# Minibinder design review: an Aquitalea DUF4123 domain-containing protein

Target sequence: MLHVQKTKSHTTAEWLDELLTQVRQEKQNQLFAMIDLADDKNFILQTIRYHSTEPAHRLLLDNTAHQSVAESGPVLIAINTEQQPQVKLLLELMQIIENEPRLIFLIAQAHINLDQLTQRLTQATQVELEDGLLPMIFRFYDPRCLHIALSNLSPAEFKFLFEPIHAIHWQDRDGISSRINRPTEFSSLPDWPHQVLHLSDGSVQALSAWQQAEKWQQTHEATPDKFGLDNKEAMMQLLYQMQLLADEENLLSEPERNAFIDEKLQNTGKTNNHLKGN

Starting binder: MSVLEKIEKEFEDLLKELEEGEDSDEVFKSFGKLMDKYMNNDDYDPEQKDEIHELFIELYFKLLEKYRELKKKQ

A model of the two together, with the target as the first chain:
Amino acid sequence: MLHVQKTKSHTTAEWLDELLTQVRQEKQNQLFAMIDLADDKNFILQTIRYHSTEPAHRLLLDNTAHQSVAESGPVLIAINTEQQPQVKLLLELMQIIENEPRLIFLIAQAHINLDQLTQRLTQATQVELEDGLLPMIFRFYDPRCLHIALSNLSPAEFKFLFEPIHAIHWQDRDGISSRINRPTEFSSLPDWPHQVLHLSDGSVQALSAWQQAEKWQQTHEATPDKFGLDNKEAMMQLLYQMQLLADEENLLSEPERNAFIDEKLQNTGKTNNHLKGN
Amino acid sequence: MSVLEKIEKEFEDLLKELEEGEDSDEVFKSFGKLMDKYMNNDDYDPEQKDEIHELFIELYFKLLEKYRELKKKQ
Repeated sequence: MLHVQKTKSHTTAEWLDELLTQVRQEKQNQLFAMIDLADDKNFILQTIRYHSTEPAHRLLLDNTAHQSVAESGPVLIAINTEQQPQVKLLLELMQIIENEPRLIFLIAQAHINLDQLTQRLTQATQVELEDGLLPMIFRFYDPRCLHIALSNLSPAEFKFLFEPIHAIHWQDRDGISSRINRPTEFSSLPDWPHQVLHLSDGSVQALSAWQQAEKWQQTHEATPDKFGLDNKEAMMQLLYQMQLLADEENLLSEPERNAFIDEKLQNTGKTNNHLKGN
Repeated sequence: MSVLEKIEKEFEDLLKELEEGEDSDEVFKSFGKLMDKYMNNDDYDPEQKDEIHELFIELYFKLLEKYRELKKKQ
């Protein structure tokens, strides 16, 4: 279903040029930057707020049950690509972010404004579990999770999220540029009949395992070469599979899970050595 | 002393604190407060605010570069 196009961009300027090219090819398309402010020690939000062009922006978690952490969540910024100072601001933000996968670009359909896009994206962050009334945050706005998040949407849920969107661009942990365009058969997708996305238990389990793999990687400061792997995304897939295996074993305590994962990763490291033979 | 020179002088104090082993989180908080001090001043015209803002972006990169150097030495 998802057709991800991968294009290696070597510099920030090259990536921006690809974005501007797509915006120019389809007149009236609107460019937005979505930045995950989690763990931000820097001044991304100050940079946006103090910029002399006063770029329009919205915190996606404002006016939700999670508004107390809105300044540590996603910010959506409207970029006027015909104003050079805002293009320069975008370059500066991309440089501040540097090698941290925090930035997603959204190209919206021509008549979508910031408030309309914000409303849809804010709704998409507030999902409900199938069996409960407790809202949770759906982290599609995090480039490290975007692929897993989109892969775990039904066709109707995908249509709900993508309705205002023409294209999504991001870079993964390895700096590989990726994009997803609106499918040509978009109108044939089923409509989502609700105001709130409902993730299945299987989707929640997958997203949780991915998050646990991220925590494991950070805690252990793991690198791909420790496992004979070429890149960070391959390592994350390995770690994600280990978390799924721990879930199958019903290992709930962190010491038991970590011991199991440590053992499995030692065996996988030996297995992965022949991948270097090419 | 120009406003840009005042900012650079105050920044050098922060850089020194980082080099002397002060808590990096507190140094970055102080940098944010320094930016607020000058950017919330309505006495500057738009061109001056642009210059001040561009200086703060440059100084942030210097602070980040120094922080990364110090982390590598640990």

All structures and binding outcomes here were computed, and none was measured.

## Round 1

The first mutation was isoleucine 57 to asparagine. In binder helix 3, Ile57 rested against the target's Phe43 and Glu92. For this variant, predicted binding was worse, and the starting design remained the incumbent. No reliable pose emerged; a polar amide probably made a poor neighbor for the aromatic ring.

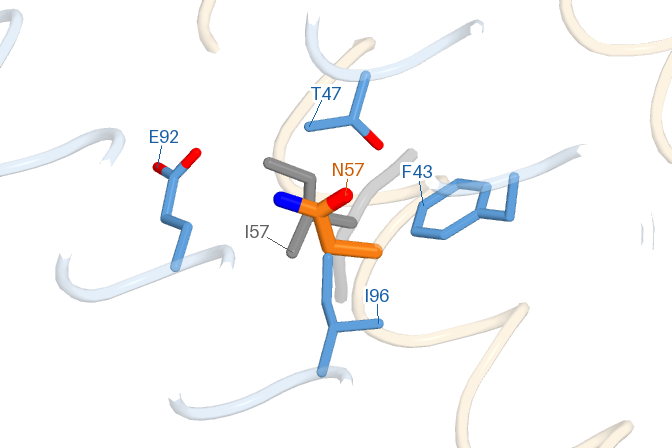
Isoleucine 57 to asparagine near target Phe43, Thr47, Glu92 and Ile96, with the old side chain gray, the new one orange and target residues blue. These views use one predicted model apiece and draw its polar contacts as dashes; the text follows the consensus of the predictions, so the two can differ.

## Round 2

Phenylalanine 56 to methionine altered a helix 3 residue that only grazed target Phe43. The predicted outcome was a greatly destabilized complex, and the mutation was discarded. The variant could not be placed with confidence. So small a contact does not explain the loss, though the ring may have supported the binder's own fold.

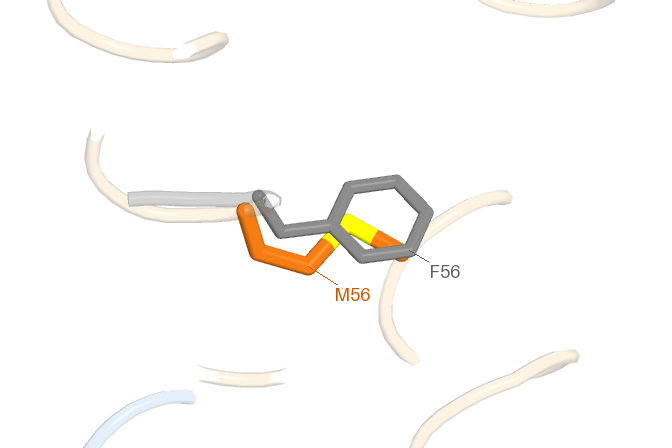
Phenylalanine 56 to methionine, with no target residue near enough to draw.

## Round 3

This round combined phenylalanine 28 to glutamine, isoleucine 57 to leucine and phenylalanine 61 to valine. Phe28, in helix 2, brushed target Lys41, while Ile57 met target Phe43 and Glu92, and Phe61 lay against target Gln95 and Ile96. The set was likely a setback, so the incumbent stood. The pose was uncertain, and no mutation could be blamed individually.

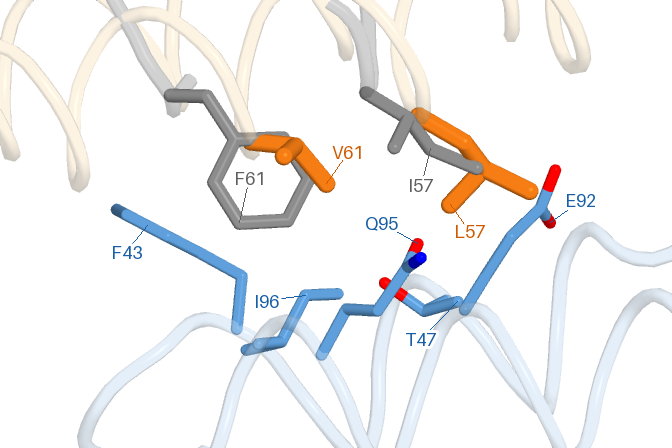
Isoleucine 57 to leucine and phenylalanine 61 to valine near target Phe43, Glu92, Gln95 and Ile96.

## Round 4

The mutations were aspartate 36 to threonine, aspartate 50 to glycine and tyrosine 60 to asparagine. Asp36 hydrogen-bonded to target Gln46 and Tyr50, Asp50 did so to target Ser52, and Tyr60 leaned on target Phe43. When these were introduced, the modelled complex was far weaker, and none was kept. No dependable pose remained, plausibly because polar and aromatic contacts were disturbed together.

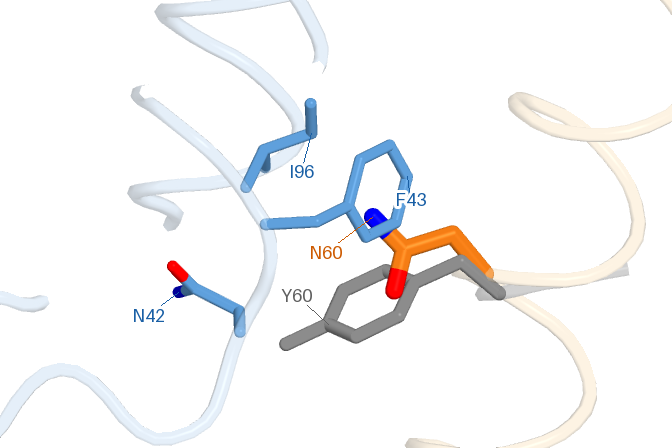
Tyrosine 60 to asparagine, laid onto the earlier design's pose near target Asn42, Phe43 and Ile96.

## Round 5

Aspartate 36 to glycine came with arginine 68 to lysine. Asp36 bonded to target Gln46 and Tyr50 from helix 2, whereas Arg68, in helix 3, scarcely reached target Glu98. According to the prediction, the pair made the binder worse at holding the target, and it was rejected. The pose was unresolved. Glycine, which lacks side-chain hydrogen bonds and loosens helices, seemed the likelier cause, but was not tested alone.

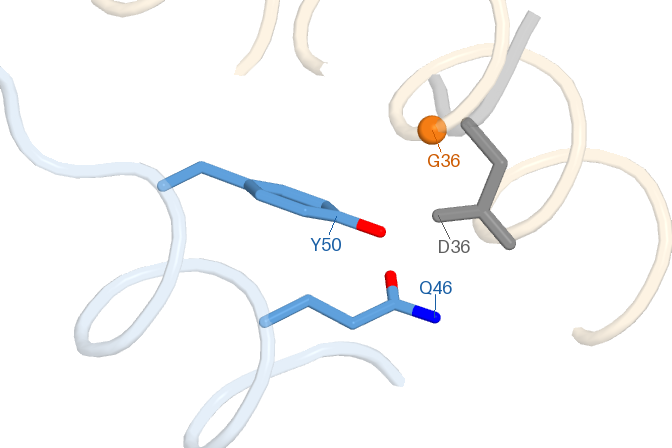
Aspartate 36 to glycine beside target Gln46 and Tyr50.

## Round 6

Glutamate 54 to tyrosine replaced a helix 3 acid that formed a salt bridge with target Lys88 but also sat near the like-charged target Glu92. The variant was dropped, as it was predicted to bind worse. It had no trustworthy pose. Losing the bridge presumably cost more than easing the repulsion gained.

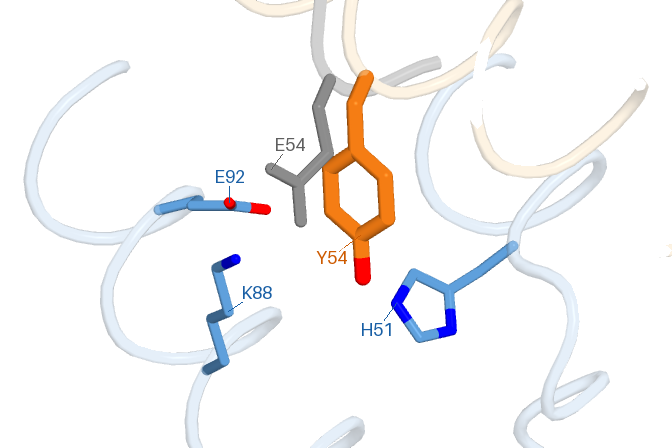
Glutamate 54 to tyrosine near target His51, Lys88 and Glu92.

## Round 7

Phenylalanine 61 to isoleucine changed the helix 3 residue lying against target Gln95 and Ile96. For this variant, computed binding was far better, and it became the incumbent. Ile61 kept the Ile96 contact but left Gln95. Binder His53 gained a hydrogen bond to the backbone of target Thr47, and binder Ile57 also reached that threonine. The smaller side chain probably let the helix settle closer.

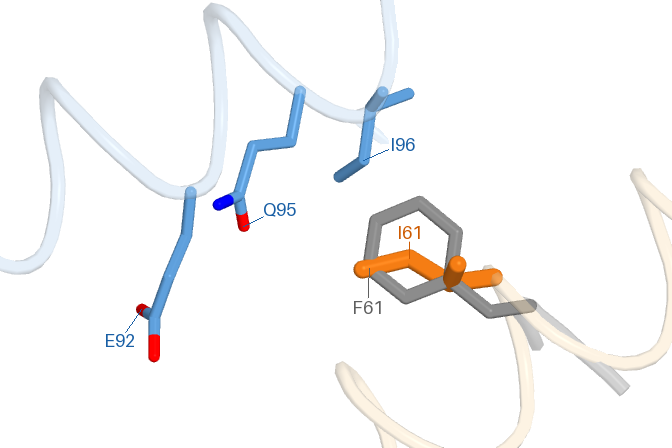
Phenylalanine 61 to isoleucine near target Glu92, Gln95 and Ile96.

## Round 8

This round joined lysine 16 to asparagine, phenylalanine 28 to tyrosine and asparagine 40 to aspartate. Lys16, in helix 1, had no lasting target contact; Phe28 rested on target Lys41, and Asn40 lay against target Tyr50 and hydrogen-bonded to it. The predicted outcome was an essentially unchanged complex, so the incumbent stayed. Asn16 remained uninvolved, and Tyr28 and Asp40 kept the same neighbors. The hydrogen bond disappeared, as did binder Tyr67's contact with Lys41, suggesting that these were minor or offset.

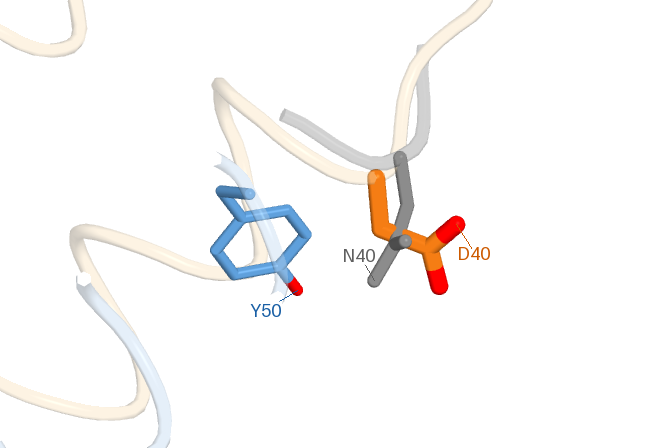
Asparagine 40 to aspartate beside target Tyr50.

## Round 9

Aspartate 50 to serine and glutamate 54 to tryptophan replaced the partners of target Ser52 and Lys88, respectively. The pair was likely a major setback and was not carried forward. No convincing pose was found. A bulky ring in place of the salt bridge echoed round 6, although the serine may have contributed.

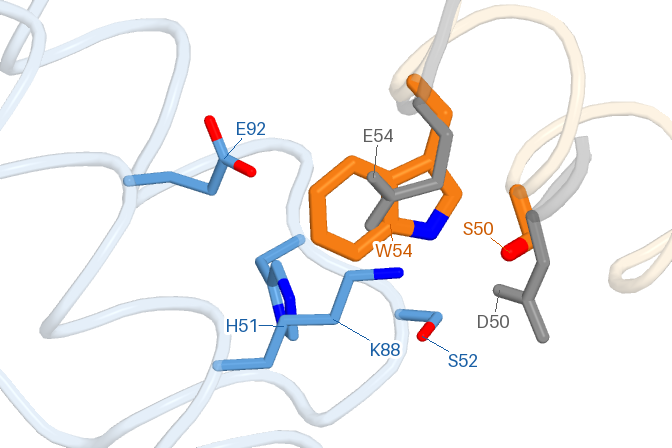
Glutamate 54 to tryptophan and aspartate 50 to serine near target His51, Ser52, Lys88 and Glu92.

## Round 10

Methionine 35 to aspartate altered a helix 2 residue nestled among target Phe43, Gln46 and Tyr50. With this mutation, the modelled complex was much weaker, and methionine was retained. Asp35 hydrogen-bonded to Gln46 and still touched Tyr50, but lost Phe43. The new bond probably could not repay the cost of putting a charge between aromatic rings.

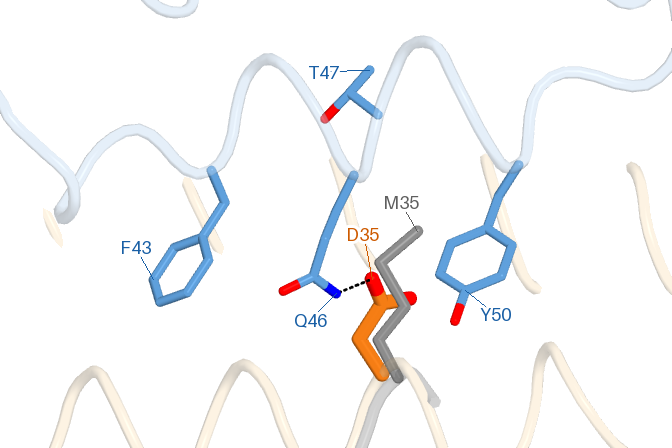
Methionine 35 to aspartate among target Phe43, Gln46, Thr47 and Tyr50.

## Round 11

Leucine 64 to glutamate was paired with lysine 72 to alanine, both in helix 3. Leu64 just skimmed target Ile96, and Lys72 made no persistent contact. According to the prediction, the pair made the binder better at holding the target, and both entered the incumbent. Glu64 lay along target Lys41 and formed a salt bridge with it, while Ala72 stayed clear. Binder Ile61 lost target Ile96, and binder Arg68 lost a bridge to target Glu100. The new charge pair may have outweighed these losses, though neither mutation was isolated.

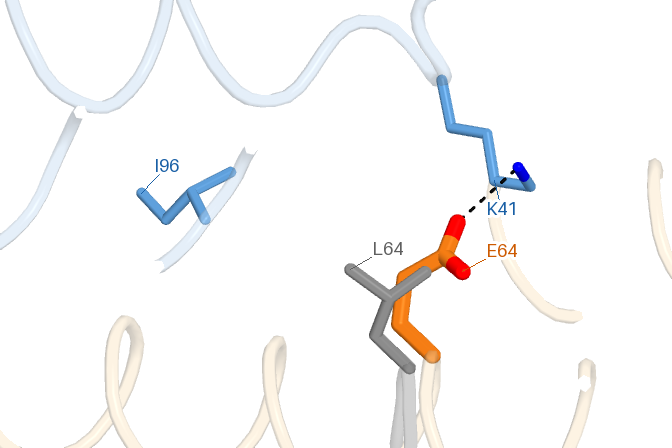
Leucine 64 to glutamate near target Lys41 and Ile96.

## Round 12

The mutations were glycine 32 to arginine and glutamate 64 to glutamine. Gly32, in helix 2, hydrogen-bonded through its backbone to target Gln46, and Glu64 bridged to target Lys41. The variant brought no clear predicted gain or loss and was set aside. Arg32 kept the backbone bond, added one to the Lys41 backbone and spread over target Lys41, Asn42 and Gln46. Gln64 bonded to the backbone of target Ile96 instead of bridging. The new contacts may have balanced the lost one.

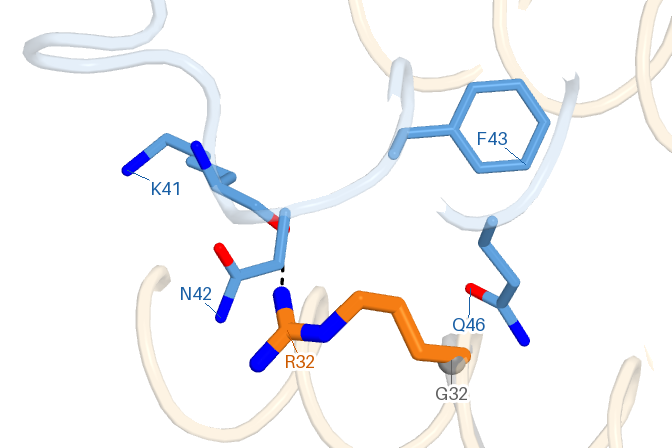
Glycine 32 to arginine near target Lys41, Asn42, Phe43 and Gln46.

## Round 13

Methionine 39 to leucine accompanied tyrosine 60 to leucine. Met39, in helix 2, touched target Tyr50, and Tyr60 covered target Phe43 and Ile96. For this variant, predicted binding was far worse, so the incumbent held. Both leucines kept those partners, but binder Phe28 shifted from target Lys41 to Phe43, binder Met35 left Tyr50, and binder Asn40 lost its hydrogen bond to it. The altered shapes apparently unsettled neighboring contacts.

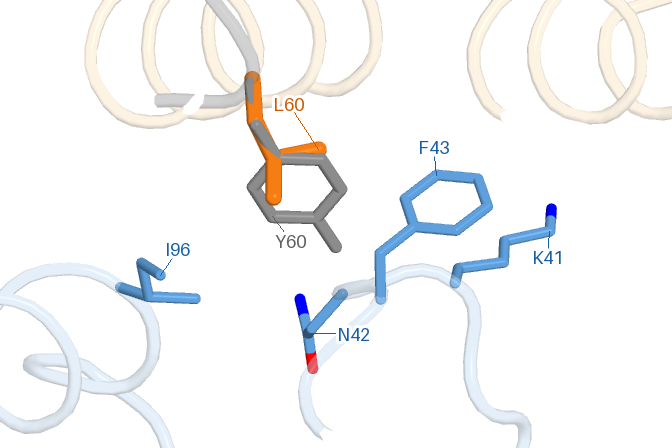
Tyrosine 60 to leucine near target Lys41, Asn42, Phe43 and Ile96.

## Round 14

This round combined methionine 39 to lysine, histidine 53 to glutamine and arginine 68 to threonine. Met39 met target Tyr50, and Arg68 met target Asn99. His53 sat among target Thr47, Tyr50 and His51, bonding to the Thr47 backbone. The computed outcome was a severely destabilized complex, and all were discarded. Placement was unreliable; changing two of Tyr50's neighbors at once was a plausible cause.

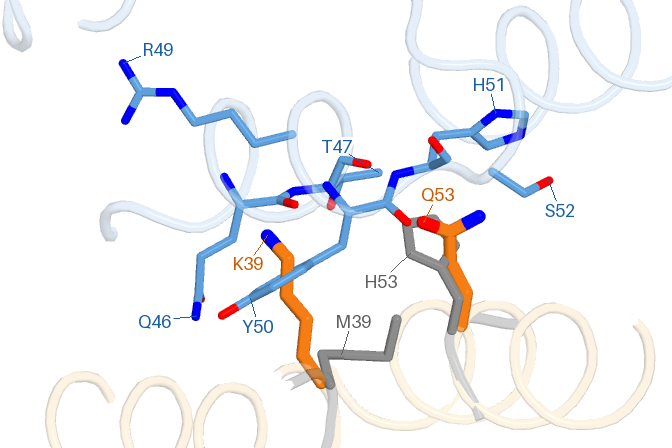
Histidine 53 to glutamine and methionine 39 to lysine, laid onto the earlier design's pose near target Thr47, Tyr50 and His51.

## Round 15

Phenylalanine 31 to leucine, glutamate 54 to leucine and isoleucine 57 to threonine came together. Phe31, in helix 2, touched target Phe43; Glu54 bridged to target Lys88; and Ile57 spanned target Phe43, Thr47, Glu92 and Ile96. The set was likely a setback, leaving the incumbent in place. Leu31 kept Phe43, but Leu54 merely grazed Glu92, and Thr57 lost Phe43 and Thr47. The missing bridge and thinner packing could each have mattered.

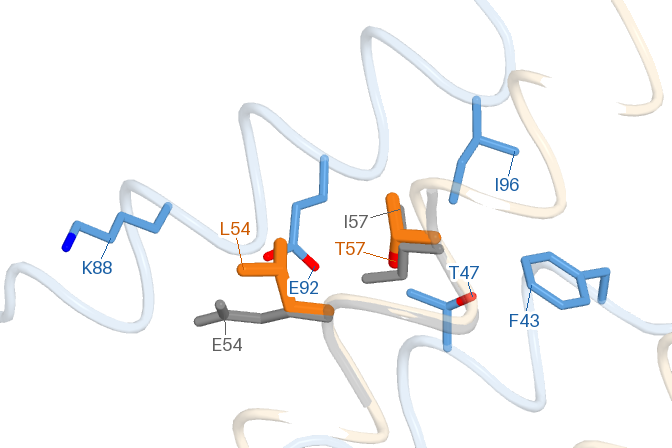
Isoleucine 57 to threonine and glutamate 54 to leucine near target Phe43, Thr47, Lys88, Glu92 and Ile96.

## Round 16

The mutations were phenylalanine 28 to tyrosine, aspartate 45 to serine and glutamate 54 to aspartate. Phe28 rested on target Lys41, Asp45 sat in a loop without stable target contact, and Glu54 paired with target Lys88. When these were introduced, the predicted complex was tighter, and the variant became the incumbent. Tyr28 kept Lys41, Ser45 stayed uninvolved, and Asp54 preserved the bridge, though close to target Glu92. These contacts did not explain the gain or single out a mutation.

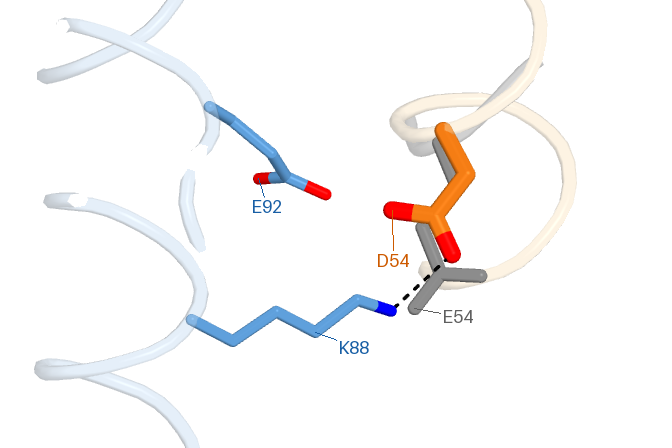
Glutamate 54 to aspartate beside target Lys88 and Glu92.

## The best design

The round 16 variant was best overall, with a confidently modelled interface and far better predicted binding than the start. It carried Tyr28, Ser45, Asp54, Ile61, Glu64 and Ala72.

Final binder: MSVLEKIEKEFEDLLKELEEGEDSDEVYKSFGKLMDKYMNNDDYSPEQKDEIHDLFIELYIKLEEKYRELKAKQ

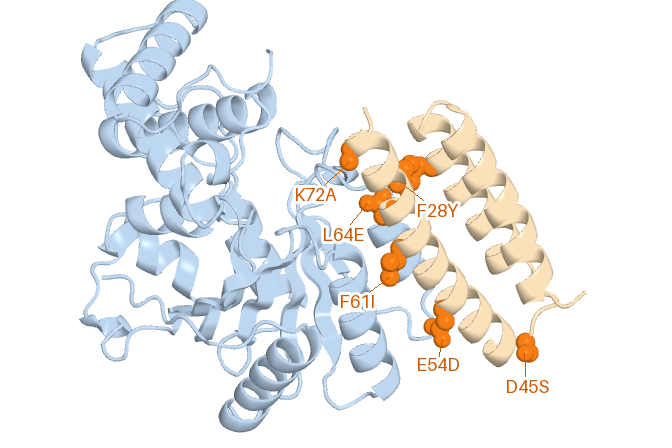
The final complex, with the target pale blue, the binder pale orange and side chains that differ from the start as orange spheres.

## What the target wants

The predictions favored nonpolar and aromatic cover for target Phe43, Tyr50 and Ile96, supplied by binder Phe31, Met35, Met39, Ile57 and Tyr60. Isoleucine suited position 61 much better than phenylalanine, although it made no steady contact in the final model.

Around this patch, the favored designs kept hydrogen bonds from binder Gly32 and Asp36 to target Gln46, Asp36 and Asn40 to target Tyr50, Asp50 to target Ser52, and His53 to the target Thr47 backbone. An acid at binder position 54 suited target Lys88. Binder Tyr28 and Glu64 met target Lys41, although glutamine at 64 was tolerated alongside Arg32.

Tested singly, aspartate at binder position 35, methionine at 56, asparagine at 57 and tyrosine at 54 were all disfavored. On the weaker evidence of combined mutations, the predictions also argued against replacing binder Asp36, Met39, Asp50, His53 or Tyr60.